Scientist: The target is the nitrogen regulatory protein P-II from Sphingomonadales: MIETTPRERIEVLVDAPLAPRLADMAEAAGITGHTLIRTESGRGRHGDWSEDLISGATAKYIFLTIANPDRAETFLQMIAPLLDSHGLVVLRSTVDVIRPERF

The starting binder is a nanobody, numbered sequentially rather than by an antibody scheme: QVQLQESGGGLVQAGGSLRLSCAKSGRTDDLIAMGWFRQAPGKEREFVAAILWKSGNANYADSVKGRFTILRDKGMNTAYLQMNSLEPEDTAVYYCAALDLDTETGDVPLFWGQGTQVTVSS

Here is the predicted structure of the unmutated complex.
Amino acid sequence: MIETTPRERIEVLVDAPLAPRLADMAEAAGITGHTLIRTESGRGRHGDWSEDLISGATAKYIFLTIANPDRAETFLQMIAPLLDSHGLVVLRSTVDVIRPERF
Amino acid sequence: QVQLQESGGGLVQAGGSLRLSCAKSGRTDDLIAMGWFRQAPGKEREFVAAILWKSGNANYADSVKGRFTILRDKGMNTAYLQMNSLEPEDTAVYYCAALDLDTETGDVPLFWGQGTQVTVSS
Repeated sequence: MIETTPRERIEVLVDAPLAPRLADMAEAAGITGHTLIRTESGRGRHGDWSEDLISGATAKYIFLTIANPDRAETFLQMIAPLLDSHGLVVLRSTVDVIRPERF
Repeated sequence: QVQLQESGGGLVQAGGSLRLSCAKSGRTDDLIAMGWFRQAPGKEREFVAAILWKSGNANYADSVKGRFTILRDKGMNTAYLQMNSLEPEDTAVYYCAALDLDTETGDVPLFWGQGTQVTVSS
């Protein structure tokens, strides 16, 4: 039987220049790991984006992390002032992780 | 320019207490959070505690829960780390960190203090 442990999965859709700062904020919240997932293109309330350096379109990333509930809540509170001003799209879900010592 | 002024470290016997302080100078009213990390010789820096500046909500590493308390004084722009029931394993350089929002540029800089030594003897 594989045992699992609940953790909080956080995904933030963010403009490329802000992505490193989310990593800094996660570190300050005590979160030790994250993944940046480059997006190819998409559409939001304020227009489209794509990863196209020739056209000058602004790239977006998904900042992905998995953390215990206390650290996840701390991180979410840290990014709250940026939600409207930086157009962040934030998803939070509870997931069961296998081998929780890796998160 | 933002600077972090740390104080309160030193040598203490196991079971004892110390209180660290970290005062932020420079731009006012845009602080998101303050906290401490620590690094023992030969080990990676690890999170200790953080406090959200507006709400006052605190978060702690499991290794210090129940023994350490982080507090803030918004009027003095100062965070405090009360460290009780100190153990030799708490020996480390403690670094204050401040997460700021620069509303003029949109930057979210992370500032670090110079570090203060805490030594717990048995």

Where do they meet?

Colleague: Every structure and binding outcome here is computed, not measured. The site is mostly helical, spanning target residues L18 to G30 and D70 to H86. The binder's CDR1 and CDR2 reach target M78, while CDR3 covers target R21, M25 and L82. Framework F37 and F47 rest on target E27 to G30, and framework R45 and K65 form salt bridges with target E27 and D70. Each step alters the template, meaning the best binder so far.

Scientist: Binder L52, in CDR2, lies against target Q77 and M78. True or false: L52E would favor binding.

Colleague: False; it is predicted to disfavor binding. No reliable pose emerges. A charged carboxylate is probably a poor replacement for leucine beside a methionine.

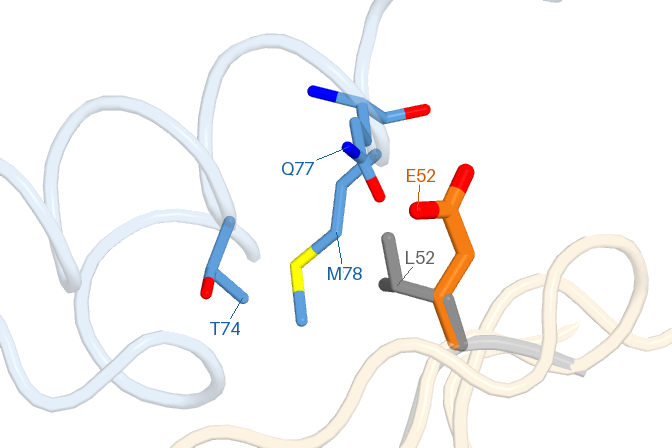
L52E overlaid on the template's pose near target T74, Q77 and M78, with the old side chain gray, the new one orange and target residues blue. The close-ups each come from a single predicted structure, whose polar contacts are dashed; the discussion ignores those that don't recur across predictions.

Scientist: N59, also in CDR2, hydrogen-bonds to the backbone of target A29 and touches D70 and T74. Is N59K deleterious?

Colleague: Yes, in the prediction, and the binder's placement becomes uncertain. Lysine might seem suited to target D70, but it likely cannot reproduce the short amide's backbone bond.

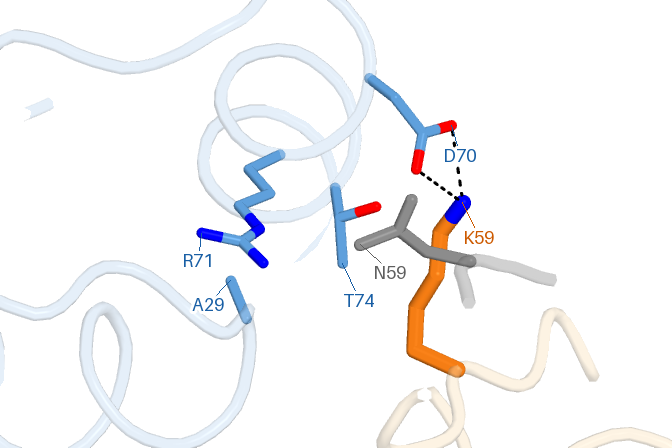
N59K with target A29, D70, R71 and T74.

Scientist: I32, in CDR1, rests on target M78. Would the I32A variant be a stronger or a weaker candidate?

Colleague: Weaker, the model suggests, with no dependable pose. Alanine is presumably too short to cover the methionine.

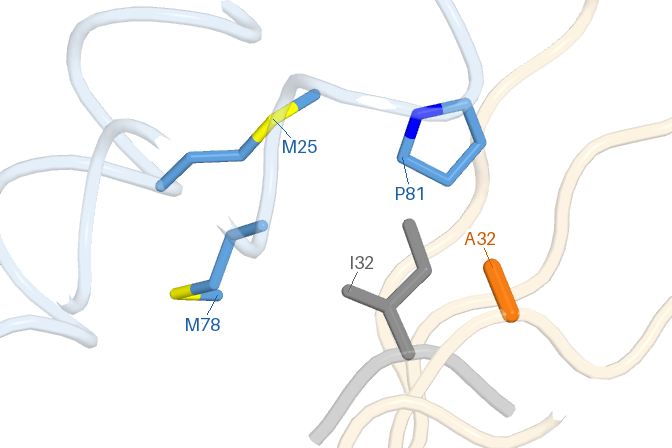
I32A with target M25, M78 and P81.

Scientist: P109, in CDR3, has no lasting contact with the target. Is binding preserved, improved or reduced following P109R?

Colleague: Improved, as computed, so P109R enters the template. The arginine finds no stable partner either, and two hydrogen bonds disappear: binder N57 to target Q77, and the binder's G106 backbone to target H86. The contacts don't explain this gain.

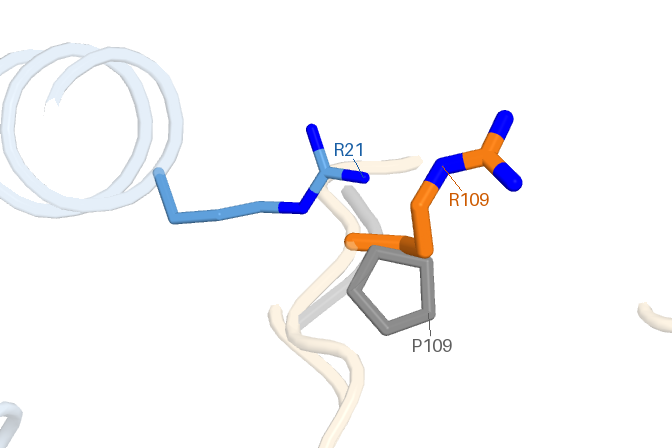
P109R with target R21.

Scientist: N57 in CDR2 now only grazes target Q77, while L99 in CDR3 sits on target M25 and M78. True or false: N57H with L99Q would favor binding.

Colleague: False; predicted binding falls sharply, and no trustworthy pose remains. Putting a polar amide against two methionines is a plausible cause, though the two substitutions cannot be judged separately.

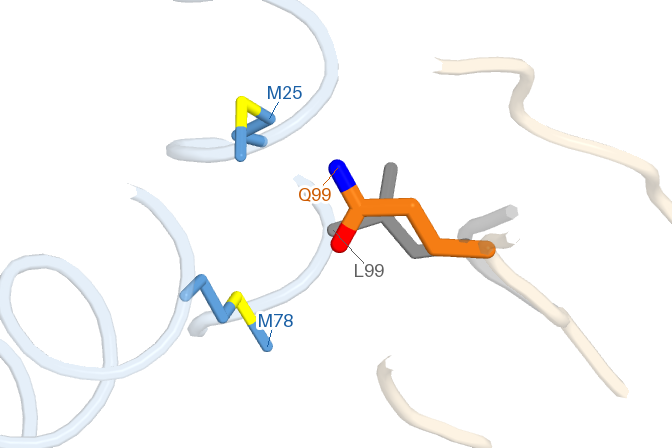
L99Q overlaid on the template's pose, with target M25 and M78.

Scientist: In this template, N59 touches target D70, and CDR3's L110 touches target D24. Is N59Y with L110N deleterious?

Colleague: Yes, severely so in the model, which cannot place the binder with confidence. Tyrosine may crowd its site, and asparagine gives up leucine's nonpolar surface. Either or both could be responsible.

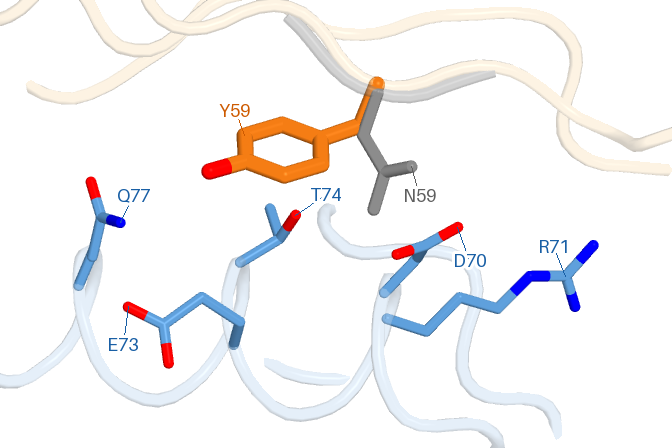
N59Y overlaid on the template's pose, with target D70, R71, E73, T74 and Q77.

Scientist: Back to L52, against target Q77 and M78. Would L52F make a stronger or a weaker candidate?

Colleague: Much weaker, by prediction, and without a convincing pose. Being hydrophobic is apparently not enough here. A broad, rigid ring may not fit against the helix where leucine does.

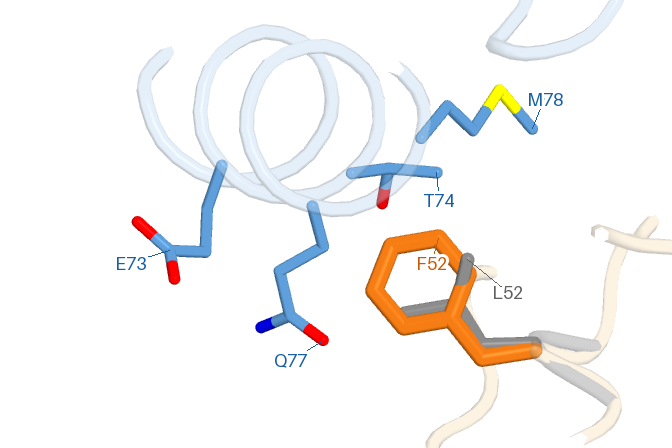
L52F overlaid on the template's pose, with target E73, T74, Q77 and M78.

Scientist: N59 leans on target D70, and G106 in CDR3 just brushes target H86. What does N59Y with G106H do to binding: preserve, improve or reduce it?

Colleague: It greatly reduces predicted binding, leaving the pose unresolved. Both pairs containing N59Y fare badly, which casts suspicion on the tyrosine, although neither isolates it.

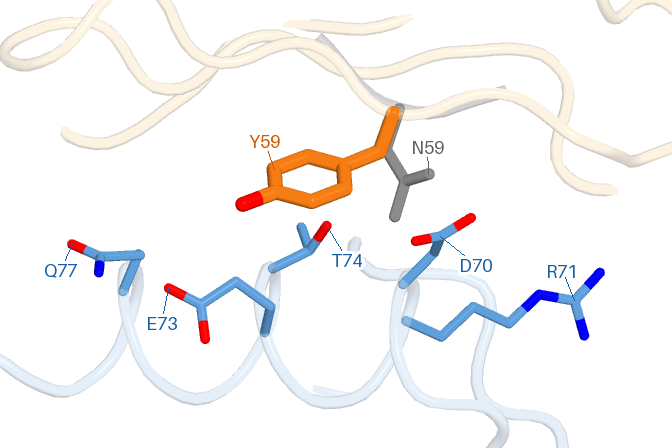
N59Y with target D70, R71, E73, T74 and Q77.

Scientist: V108, in CDR3, contacts target R21, M25 and L82, and its backbone hydrogen-bonds to R21. True or false: V108P would favor binding.

Colleague: True, according to the prediction, and the template takes V108P. The backbone bond goes, but proline keeps all three neighbors and adds target L18. Binder D107 also gains a hydrogen bond to target H86. The ring probably fills this largely nonpolar patch while stiffening the loop.

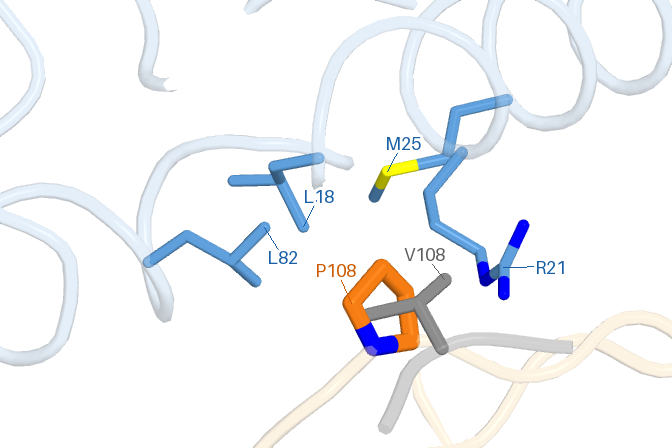
V108P with target L18, R21, M25 and L82.

Scientist: I32 still rests on target M78. Is I32L deleterious?

Colleague: No, it is predicted to be neutral, so isoleucine stays. Leucine makes light contact with target M25, M78 and P81. Given the alanine result, nonpolar bulk seems to matter more here than exact branching.

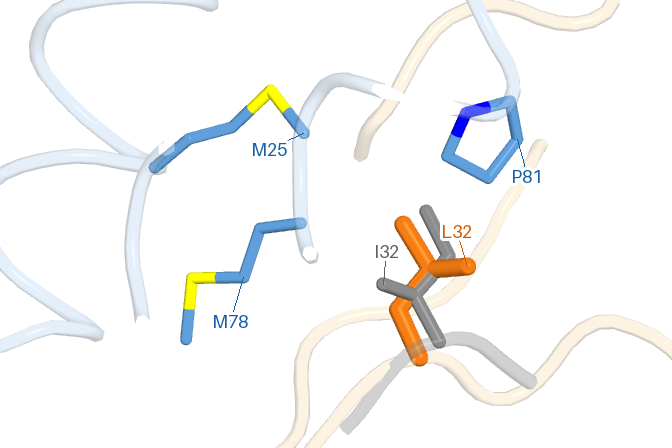
I32L with target M25, M78 and P81.

Scientist: L101, in CDR3, skims target P81 and L82. Would L101I be stronger or weaker?

Colleague: Neither; it seems equivalent in the model, and the template is unchanged. Isoleucine skims only target L82. So slight a contact probably does little to distinguish the two isomers.

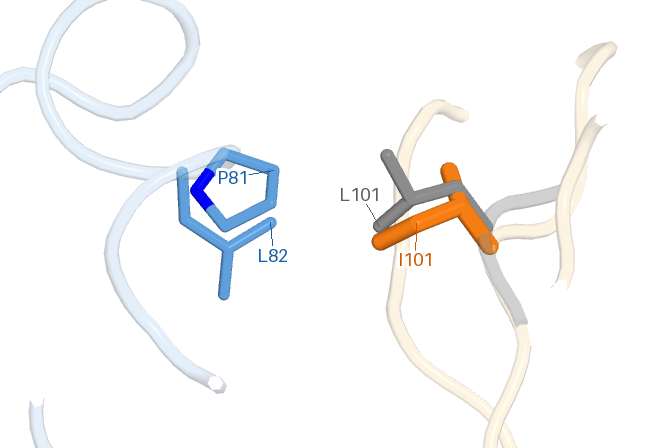
L101I with target P81 and L82.

Scientist: L52 now lies against target T74 and Q77. Is binding preserved, improved or reduced following L52S?

Colleague: Reduced, by a large computed margin. Serine keeps target Q77 but loses T74. Binder A33 gains contact with target M78, and binder N59 a hydrogen bond to target T74, yet these don't compensate. Together with glutamate and phenylalanine, this suggests that position 52 needs a medium-sized aliphatic side chain.

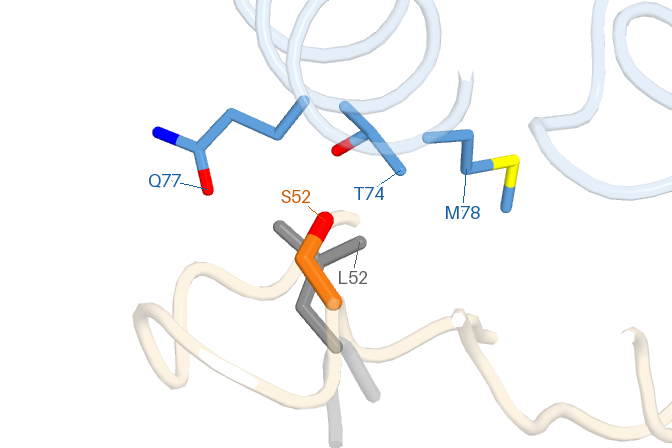
L52S with target T74, Q77 and M78.

Scientist: L99 spans target M25 and M78. True or false: L99M would favor binding.

Colleague: False; modelled binding declines. Methionine keeps target M25 but loses M78. Leucine's fork may bridge the two target helices better than an unbranched, flexible chain, which would also fit the result for the pair containing L99Q.

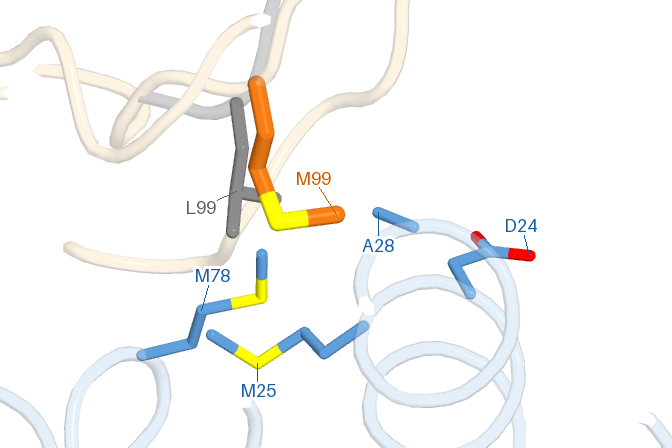
L99M with target D24, M25, A28 and M78.

Scientist: In the current template, N59 hydrogen-bonds to the backbone of target A29 and touches D70 and R71. Is N59D deleterious?

Colleague: Yes, strongly, as predicted, and no credible pose is found. Aspartate has nearly the same shape, but cannot donate a side-chain hydrogen bond and brings negative charge near target D70. With lysine and tyrosine also in view, the position appears to need a compact, neutral donor.

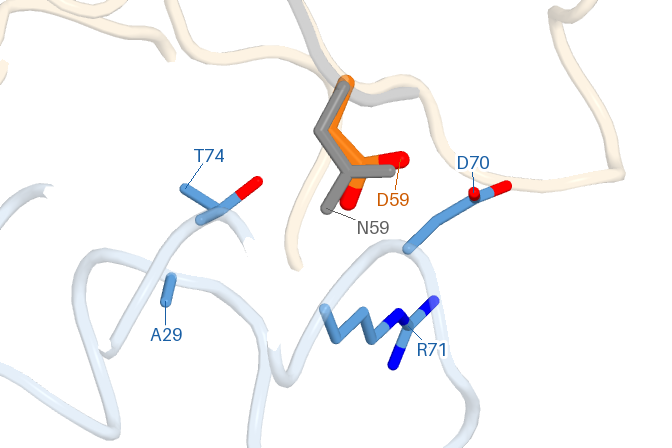
N59D overlaid on the template's pose, with target A29, D70, R71 and T74.

Scientist: D107, in CDR3, hydrogen-bonds to target H86. Would D107G give a stronger or a weaker candidate?

Colleague: Weaker, it seems from the computation. Glycine holds no lasting contact. The binder's G106 backbone picks up target H86 and its L99 reaches target A28, but its F37 loses A28 and its P108 loses target L18. Removing the side-chain anchor may loosen the loop and shift nearby packing.

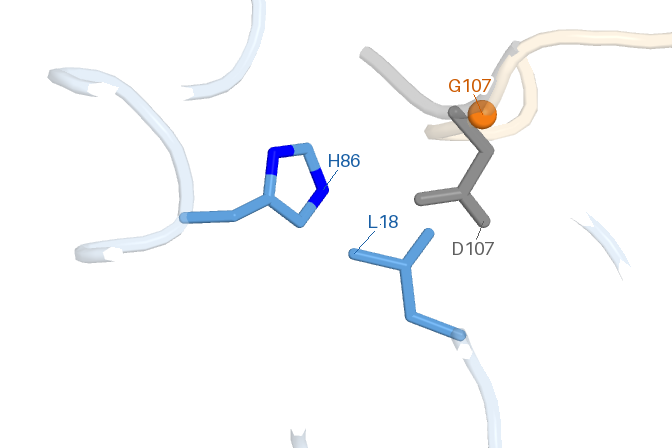
D107G with target L18 and H86.

Scientist: In CDR2, L52 contacts target T74 and Q77, while N57 hardly reaches Q77. Is binding preserved, improved or reduced following L52I with N57F?

Colleague: Improved, in the prediction, and both join the template. I52 contacts target T74, Q77 and M78, and F57 lies against target E73. Binder A33 meets target M78, while binder S55 and N59 gain hydrogen bonds to target Q77 and T74, respectively. CDR2 seems to sit more snugly along the helix, but neither substitution can take the credit alone.

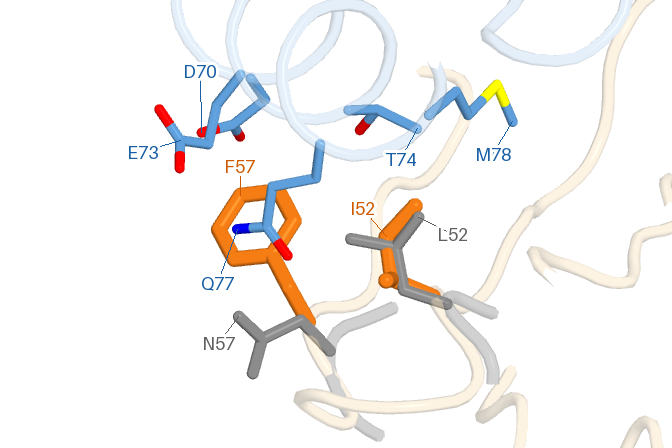
L52I and N57F with target D70, E73, T74, Q77 and M78.

Scientist: D30, in CDR1, makes no consistent contact with the target. True or false: D30R would favor binding.

Colleague: False; predicted binding is essentially unaffected, and aspartate stays. Arginine also remains clear of the target, which probably explains why reversing the charge matters so little.

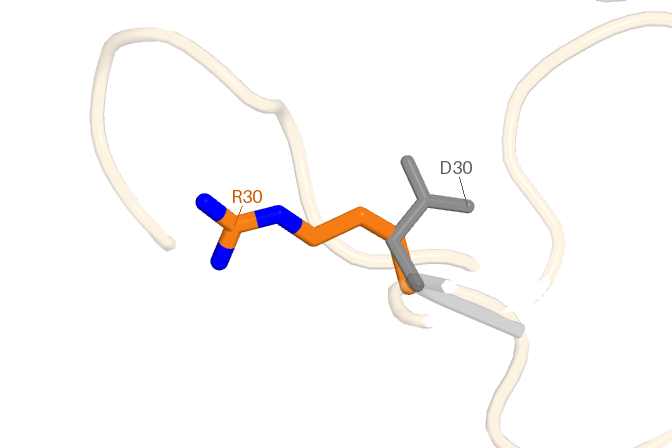
D30R, with no target residue close enough to be drawn.

Scientist: T28 in CDR1 has no regular target partner, and G106 lightly touches target L82 and H86. Is T28D with G106Q deleterious?

Colleague: No, the pair is computed to be neutral and is not carried forward. Binder D28 still lacks a partner. Q106 rests on target S85 and hydrogen-bonds through its backbone to target H86. These contacts at the rim bring no evident net gain, though they suggest position 106 can accommodate a side chain.

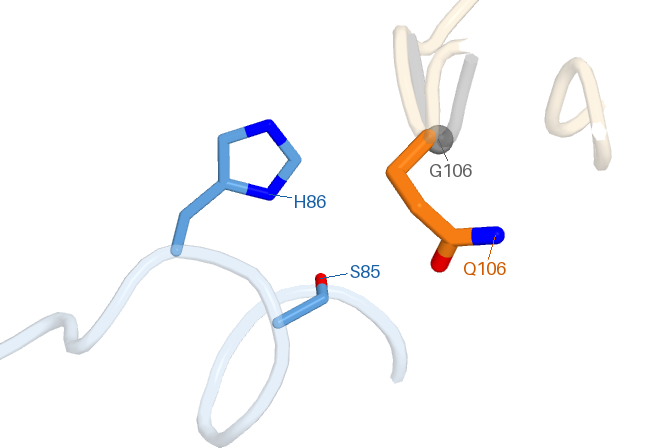
G106Q with target S85 and H86.

Scientist: Which design is best overall?

Colleague: The one carrying L52I, N57F, V108P and P109R. Its predicted binding is far better than the starting nanobody's, and its interface is modelled with confidence. Its sequence is: QVQLQESGGGLVQAGGSLRLSCAKSGRTDDLIAMGWFRQAPGKEREFVAAIIWKSGFANYADSVKGRFTILRDKGMNTAYLQMNSLEPEDTAVYYCAALDLDTETGDPRLFWGQGTQVTVSS

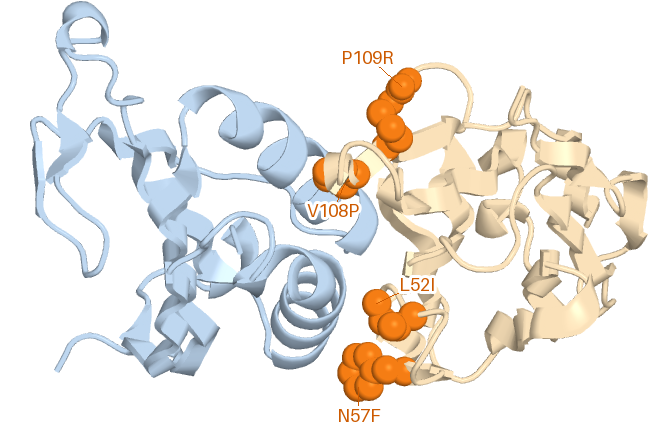
The whole final complex, with the target pale blue, the binder pale orange and side chains that differ from the start as orange spheres.

Scientist: What does this target want from a binder?

Colleague: The predictions favor well-fitted aliphatic side chains over the target's M25 and M78 and the helix surface beside them. In the binder, that means isoleucine or leucine at 32, leucine at 99, and isoleucine at 52, whose gain comes paired with F57 against target E73. Proline at 108 extends that cover to target L18 and L82.

Around this core, they favor keeping binder N59 for its hydrogen bonds to target A29 and T74, and binder D107, which can reach target H86. Arginine is preferred to proline at 109, for reasons the contacts leave open. The best design also retains F37 and F47 on target E27 to G30, L110 on target D24 and A28, and K65 paired with target D70, though no step tests these individually.

Binder positions 28, 30, 101 and 106 look more tolerant, on limited evidence. The predictions argue against shrinking 32, placing a charged, small polar or aromatic residue at 52, replacing leucine at 99 even with methionine, stripping the side chain from 107, and adding charge or bulk at 59.